Interviewer: The target is chloramphenicol phosphotransferase from Pseudomonadota: MNGNVIILNGASSAGKTTLSRCLQSTFSEVYLVCSLDAFWNMTPYDIPAGSKNFPNMKLALAKSVKALAETGHNVIVDIVFCGEKTYREMTSELSQLNLTLVKVECSLEELEKRELARGNRKVGLASSQYESVHRGVLYDLTVNTEKYSPEQCAQAILDSMD

The starting minibinder is: GPDIKGNPEQLAERRRQFEIDILPYRQNAKEGFRVHRRAKAAFYAAKASGSPEVEEADRRREEARKEARRRLNIALDLRAEHDEQMRRAA

Predicted structure:
């Protein structure tokens, strides 16, 4: 049987990585995490994520997630959409699967605060993504990582799938 | 509620009682998501078949999504308030 797929979409610093780990701890079944960052980390050099010279990395991720799910693995996808374009690519590729698409909501002010505090990401990345990341996307549910703890958000996602 | 202190046994009892008290709200949210999933499936079926009802199916999907979110936020807010009260009472 096909595994379940949960997509966490939100701007950089929205809390998707922490939420992914919490989801893995919350589910009784094993969930694998596939992140866009991990795909970019396959490059042989310090090539910036989103390089125009490597198109279709998001599509490569989608096809990989499909293969994992079709072989019976449950998958959490940690990604930043280019709005409707990525939404259409992901949903088309994963159309035959049990897909839960989660909006990971966080205000721009809080995203910028988190970027500054982390120091390991380029300042301004969340701002550049904020206008487009959710545009044209139809979600199953929204969780707000500014208002609620990772555990509260994870439980909400679990309850949404019941 | 005010910041009422409690010993470990009292705090454990409050946690147990809260999980009982919040169950109807969690169940209500779960039902909202089930309705939304059915409405979403109906929308995509209408879209795939070119049905003249696709716009109505989309409206029903969006209404169900909003209702599910409303129910979820009620349950989340109750839990957030409970967790804050427990933090202060420890």
């Amino acid at each position: 049987m096909n595994g379940n797929v949960i997509i966490l979409n939100g701007a950089s610093s929205a809390g998707k990585t922490t939420l992914s780990r919490c989801l893995q701890s919350t589910f009784s079944e094993v969930y694998l995490v596939c992140s866009l960052d991990a795909f970019w980390n396959m490059t042989p050099y310090d090539i910036p994520a989103g390089s125009k010279n490597f198109p279709n990395m998001k599509l490569a991720l989608a096809k990989s997630v499909k293969a994992l799910a079709e072989t019976g693995h449950n998958v959490i996808v940690d990604i930043v959409f280019c709005g409707e374009k990525t939404y259409r690519e992901m949903t088309s590729e994963l159309s035959q699967l049990n897909l839960t698409l989660v909006k990971v909501e966080c205000s721009l002010e809080e995203l910028e605060k988190r970027e500054l505090a982390r120091g390991n990401r380029k300042v301004g990345l969340a701002s550049s993504q904020y206008e487009s990341v959710h545009r044209g996307v139809l979600y199953d549910l929204t969780v707000n990582t500014e208002k609620y703890s990772p555990e509260q958000c994870a439980q909400a996602i679990l309850d949404s799938m019941d | 509620g005010p910041d009422i202190k409690g010993n470990p046994e009292q705090l454990a009892e409050r946690r147990r009682q809260f999980e009982i008290d919040i169950l109807p709200y969690r169940q209500n949210a779960k039902e909202g998501f089930r309705v939304h999933r059915r409405a979403k499936a109906a929308f995509y079926a209408a879209k795939a078949s070119g049905s003249p009802e696709v716009e109505e199916a989309d409206r029903r999907r969006e209404e169900a999504r909003k209702e599910a979110r409303r129910r979820l936020n009620i349950a989340l807010d109750l839990r957030a308030e409970h967790d804050e009260q427990m933090r202060r009472a420890a």

Designer: All structures and outcomes here are computed, not measured.

Interviewer: Does methionine in place of the binder's Phe33 favour binding or disfavour it?

Designer: Neither, the prediction suggests. Phe33, on the first helix, rests against the target's Leu141 and Ser160. Methionine keeps Ser160 and trades Leu141 for Asp140, so a flexible hydrophobic chain seems an adequate stand-in for the ring. The starting design remains the baseline.

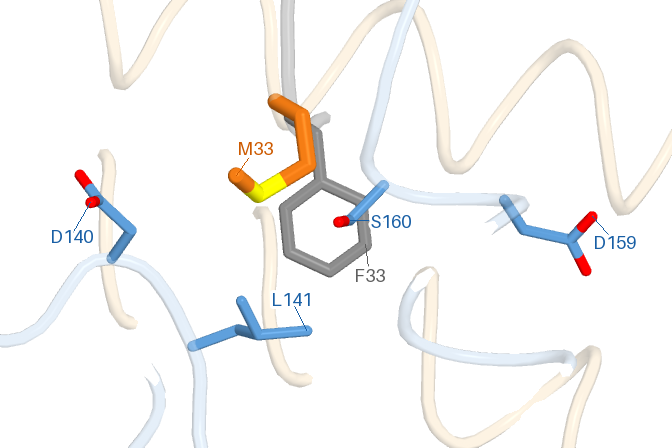
Methionine (orange) in place of the binder's Phe33 (gray), with target residues Asp140, Leu141, Asp159 and Ser160 (blue). Throughout, dashed lines are the polar contacts of just the one model drawn; the discussion ignores those that don't recur across predictions.

Interviewer: Is the variant with histidine in place of Arg26 and tryptophan in place of Leu72 a gain or a loss?

Designer: A large predicted loss. Arg26 forms a salt bridge with the target's Asp159, and Leu72, on the second helix, lies against its Ala156. The variant cannot be placed reliably on the target. Tryptophan may be too bulky there, but neither substitution can be blamed individually.

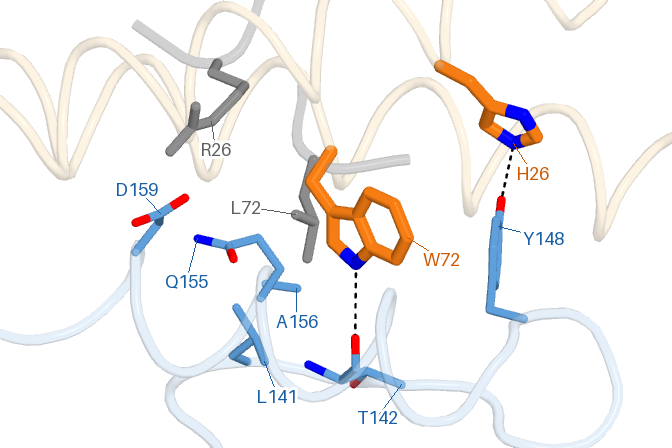
Histidine in place of Arg26 and tryptophan in place of Leu72, with target residues including Leu141, Ala156 and Asp159.

Interviewer: How would you describe the impact of tyrosine in place of His36?

Designer: Positive, by the prediction. Histidine, on the first helix, simply leans against the target's Asp140. Tyrosine keeps that contact and adds a hydrogen bond, plausibly because its hydroxyl reaches the carboxylate. Although the binder's Arg69 loses a salt bridge to the target's Glu105, this variant becomes the baseline.

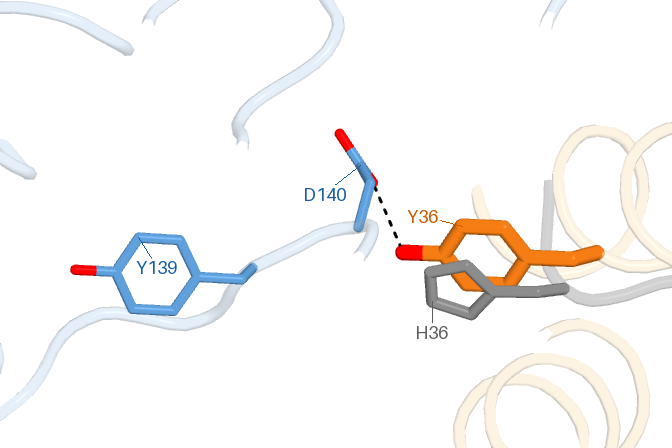
Tyrosine in place of His36, with the target's Tyr139 and Asp140.

Interviewer: Choose one label for leucine in place of Ala29 with isoleucine in place of Ala80: beneficial, detrimental or neutral.

Designer: Strongly detrimental, as modelled. Leucine meets the target's Asp159, which Ala29 only grazes, and isoleucine sits against the target's Tyr148, as Ala80 does. Meanwhile, the binder's Arg26 and Arg79 lose their close fit with the target's Asp159 and Gln155, respectively. One of the larger side chains may shift the helices, but this pair cannot show which.

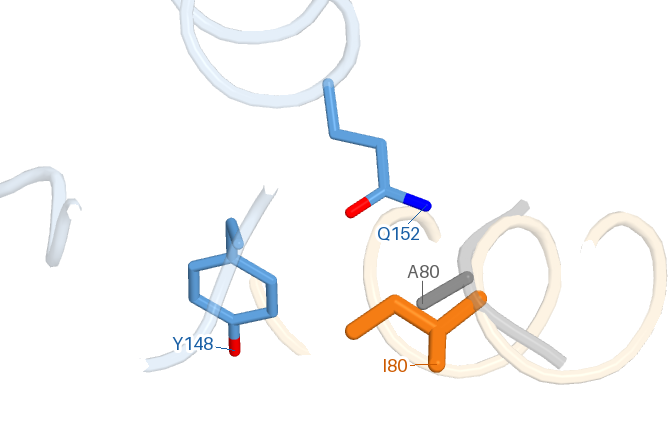
Isoleucine in place of Ala80, with the target's Tyr148 and Gln152.

Interviewer: State how glutamine in place of Leu76, with glutamate in place of Asp83, alters the interaction.

Designer: It leaves the predicted strength about the same. Leu76, on the second helix, nestles among the target's Tyr148, Gln152 and Ala156, whereas glutamine retains only Tyr148. Glutamate preserves Asp83's hydrogen bond to the target's Gln152 and fits more closely against it. A loss and a gain may cancel, or both may be unimportant.

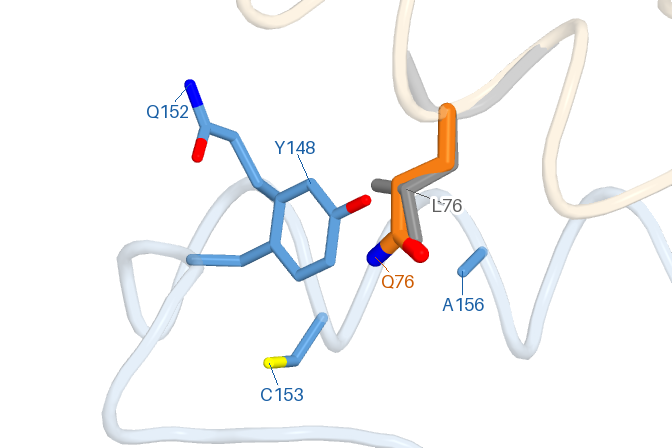
Glutamine in place of Leu76, with the target's Tyr148, Gln152, Cys153 and Ala156.

Interviewer: Is binding worse or better with glutamine in place of Leu76 and tyrosine in place of Arg79?

Designer: Worse, in the prediction. Glutamine now touches the target's Tyr148 and Ala156. Tyrosine gives up Arg79's contact with the target's Gln155 and settles against Gln152, hydrogen bonding to it through the binder's backbone. Since the previous variant tolerates Gln76, suspicion falls on tyrosine, though the different pairings leave that uncertain.

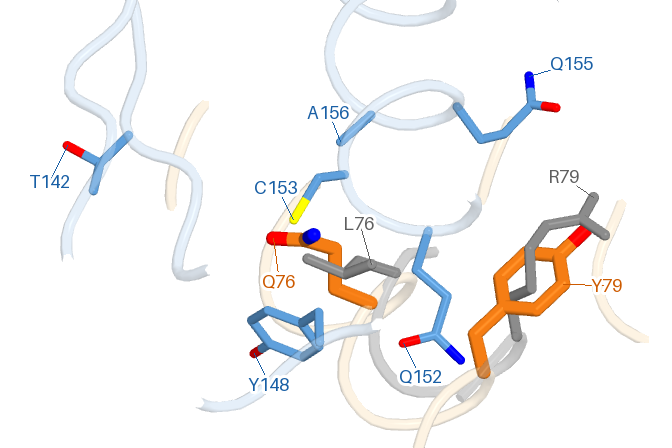
Glutamine in place of Leu76 and tyrosine in place of Arg79, with target residues including Tyr148, Gln152, Gln155 and Ala156.

Interviewer: Does methionine in place of Lys40, with tryptophan in place of Tyr44, favour binding or disfavour it?

Designer: It is expected to disfavour it heavily. Lys40, on the first helix, makes a salt bridge with the target's Asp140, which uncharged methionine hardly reaches. Tyr44 only brushes the target's Tyr87 and Leu138, and tryptophan finds no lasting partner. The lost charge pair is the likeliest cause, although it is not isolated here.

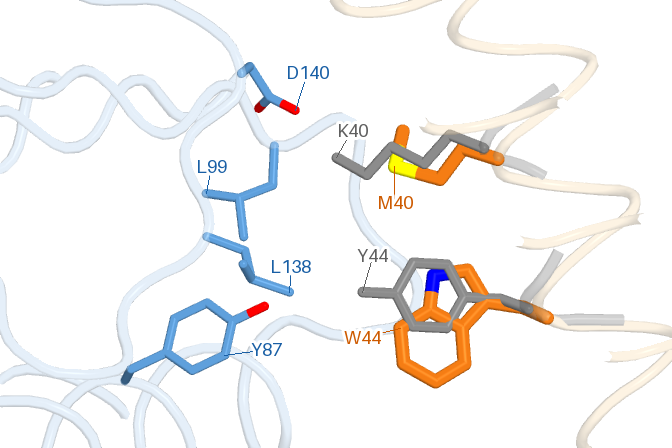
Methionine in place of Lys40 and tryptophan in place of Tyr44, with the target's Tyr87, Leu99, Leu138 and Asp140.

Interviewer: In your view, is lysine in place of Tyr44 a gain or a loss?

Designer: Seemingly a wash, as computed. Lysine exchanges tyrosine's faint contacts for a hydrogen bond to the backbone of the target's Ser95. This position appears to lie at the rim, where competition from water can make such a bond worth little.

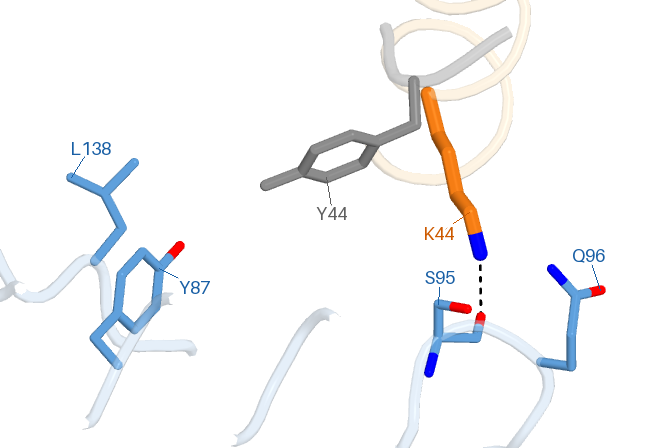
Lysine in place of Tyr44, with the target's Tyr87, Ser95, Gln96 and Leu138.

Interviewer: What is the impact of leucine in place of Lys30 together with alanine in place of Lys40?

Designer: Very negative, according to the prediction. In the baseline, Lys30 lies along the target's Asp159 and Lys40 pairs with its Asp140. Without them, no dependable bound arrangement emerges. Removing positive charge opposite an acidic surface is a plausible cause. Both variants lacking Lys40 fare badly, but each carries another substitution.

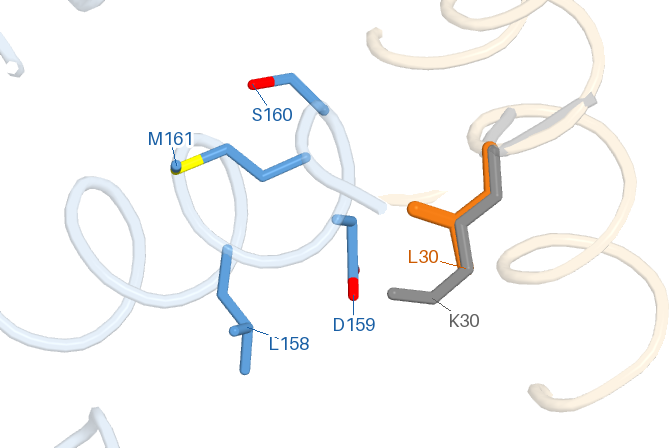
Leucine in place of Lys30, laid onto the earlier design's pose, with the target's Leu158, Asp159, Ser160 and Met161.

Interviewer: Which label fits phenylalanine in place of Leu72 with glycine in place of Ala80: beneficial, detrimental or neutral?

Designer: Detrimental, by a wide predicted margin. Leu72 touches the target's Ala156 and Asp159, while phenylalanine keeps only Ala156. Glycine removes the methyl group that meets the target's Tyr148, and it also tends to destabilise helices. Either substitution, or both, could be responsible.

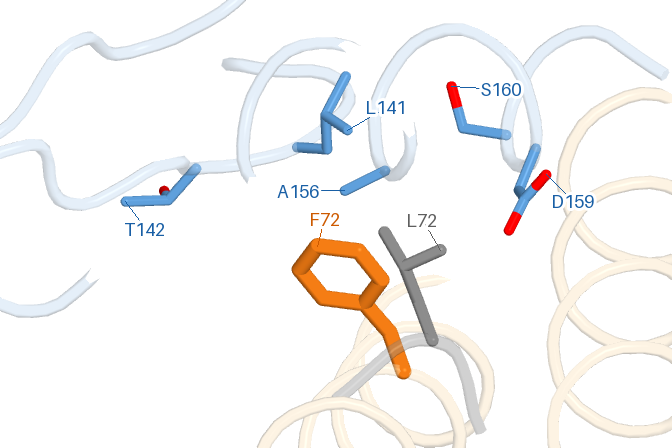
Phenylalanine in place of Leu72, with target residues including Leu141, Ala156 and Asp159.

Interviewer: How does leucine in place of Ala29, by itself, alter the interaction?

Designer: It leaves modelled binding essentially unaltered. Leucine reaches the target's Asp159 and Ser160, where alanine only skims Asp159, yet the added contact brings no clear benefit. This points to isoleucine at binder position 80, alone or in combination, as the source of the earlier pair's loss.

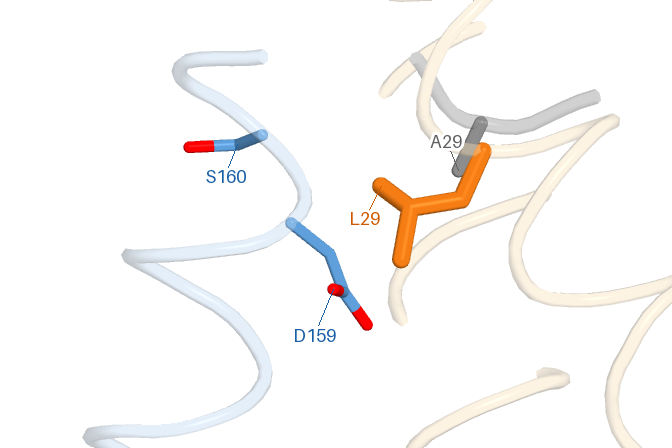
Leucine in place of Ala29, with the target's Asp159 and Ser160.

Interviewer: Is binding worse or better with arginine in place of Ala80?

Designer: Neither; it is predicted to be about unchanged. Arginine keeps the contact with the target's Tyr148 and extends to its Gln152 and Lys147, where repulsion between like charges may offset the added contact. Size alone therefore cannot explain the isoleucine result. Branching close to the backbone may be what fits poorly.

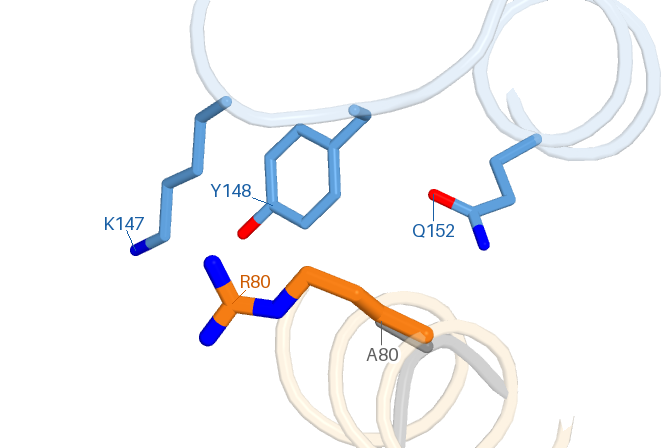
Arginine in place of Ala80, with the target's Lys147, Tyr148 and Gln152.

Interviewer: Does valine in place of Arg26 favour binding or disfavour it?

Designer: Neither, it seems from the model. Valine still touches the target's Asp159 but cannot form arginine's salt bridge. The binder's Arg79 pairs with that aspartate instead, which may compensate. With Arg26 replaceable, Trp72 looks more suspect in the earlier variant containing His26, although histidine need not behave like valine.

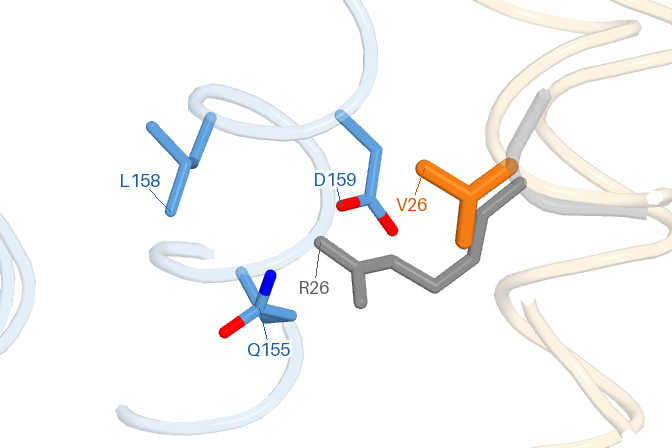
Valine in place of Arg26, with the target's Gln155, Leu158 and Asp159.

Interviewer: Is glutamine in place of Arg69, with isoleucine in place of Leu76, a gain or a loss?

Designer: A predicted gain. Arg69, on the second helix, hydrogen bonds to the backbone of the target's Tyr139 and Asp140. Glutamine instead lies against the target's Thr142 and bonds to its backbone. Isoleucine holds the target's Tyr148 and Ala156 but lets go of Gln152. Elsewhere, the binder's Arg37 gains a salt bridge to the target's Asp162, and the binder's Arg65 meets Asp140. Both substitutions join Tyr36 in the baseline.

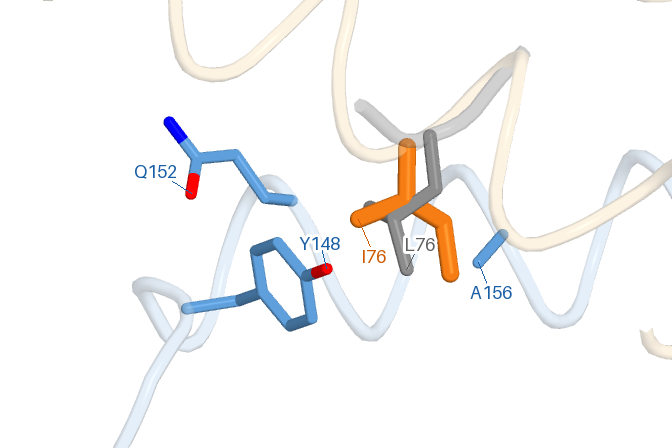
Isoleucine in place of Leu76, with the target's Tyr148, Gln152 and Ala156.

Interviewer: How would you describe the impact of putting leucine back in place of Ile76?

Designer: Most likely negligible, by the prediction, so Ile76 stays. Leucine regains the target's Gln152 while keeping Tyr148 and Ala156. Since the two side chains serve about equally well, Gln69 probably accounts for the preceding gain.

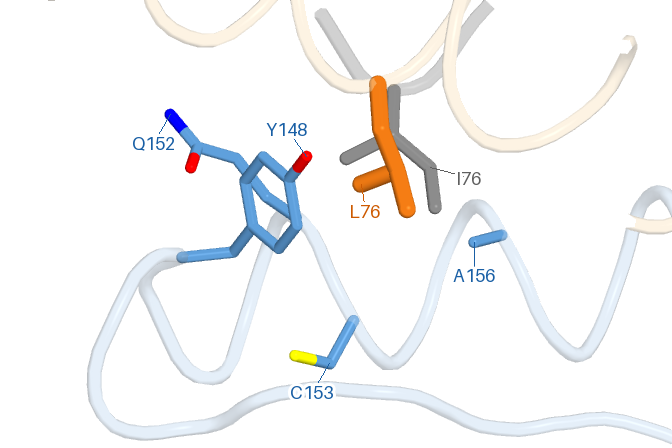
Leucine in place of Ile76, with the target's Tyr148, Gln152, Cys153 and Ala156.

Interviewer: Which design is best overall?

Designer: The one with tyrosine in place of His36, glutamine in place of Arg69 and isoleucine in place of Leu76. Its predicted binding is far better than the starting design's, and its interface is modelled with confidence. Its sequence is: GPDIKGNPEQLAERRRQFEIDILPYRQNAKEGFRVYRRAKAAFYAAKASGSPEVEEADRRREEARKEAQRRLNIAIDLRAEHDEQMRRAA

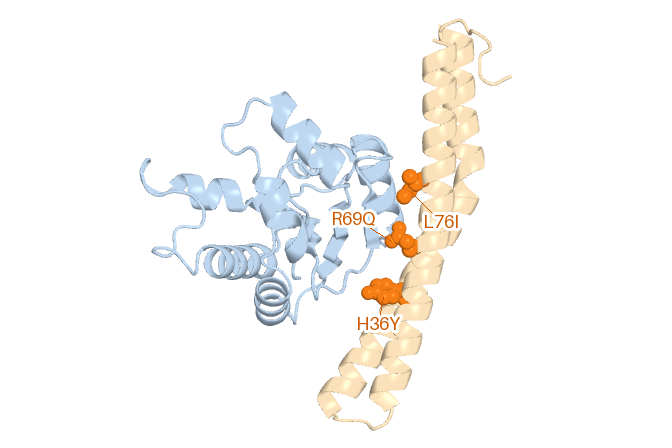
The final complex, with the target pale blue, the binder pale orange, and the binder's Tyr36, Gln69 and Ile76 as orange spheres.

Interviewer: What does this target want from a binder?

Designer: The predictions favour a positively charged first helix facing the target's aspartates: Lys40 at Asp140, Arg26 and Lys30 at Asp159, and Arg34 and Arg37 at Asp162. The improvements appear to come from neutral hydrogen bonders, tyrosine at binder position 36 for the target's Asp140 and probably glutamine at 69 for its Thr142 backbone.

They also favour modest hydrophobic contacts: phenylalanine or methionine at binder position 33 by the target's Ser160, leucine at 72 against its Ala156, and leucine or isoleucine at 76 between its Tyr148 and Ala156. Alanine suffices at 80.

They caution against removing the binder's lysines at 30 and 40, placing aromatic rings at 72 or 79, and using isoleucine or glycine at 80, though each of those warnings rests on paired substitutions. Extra contacts at 29, 44 or 80 bring no predicted benefit on their own.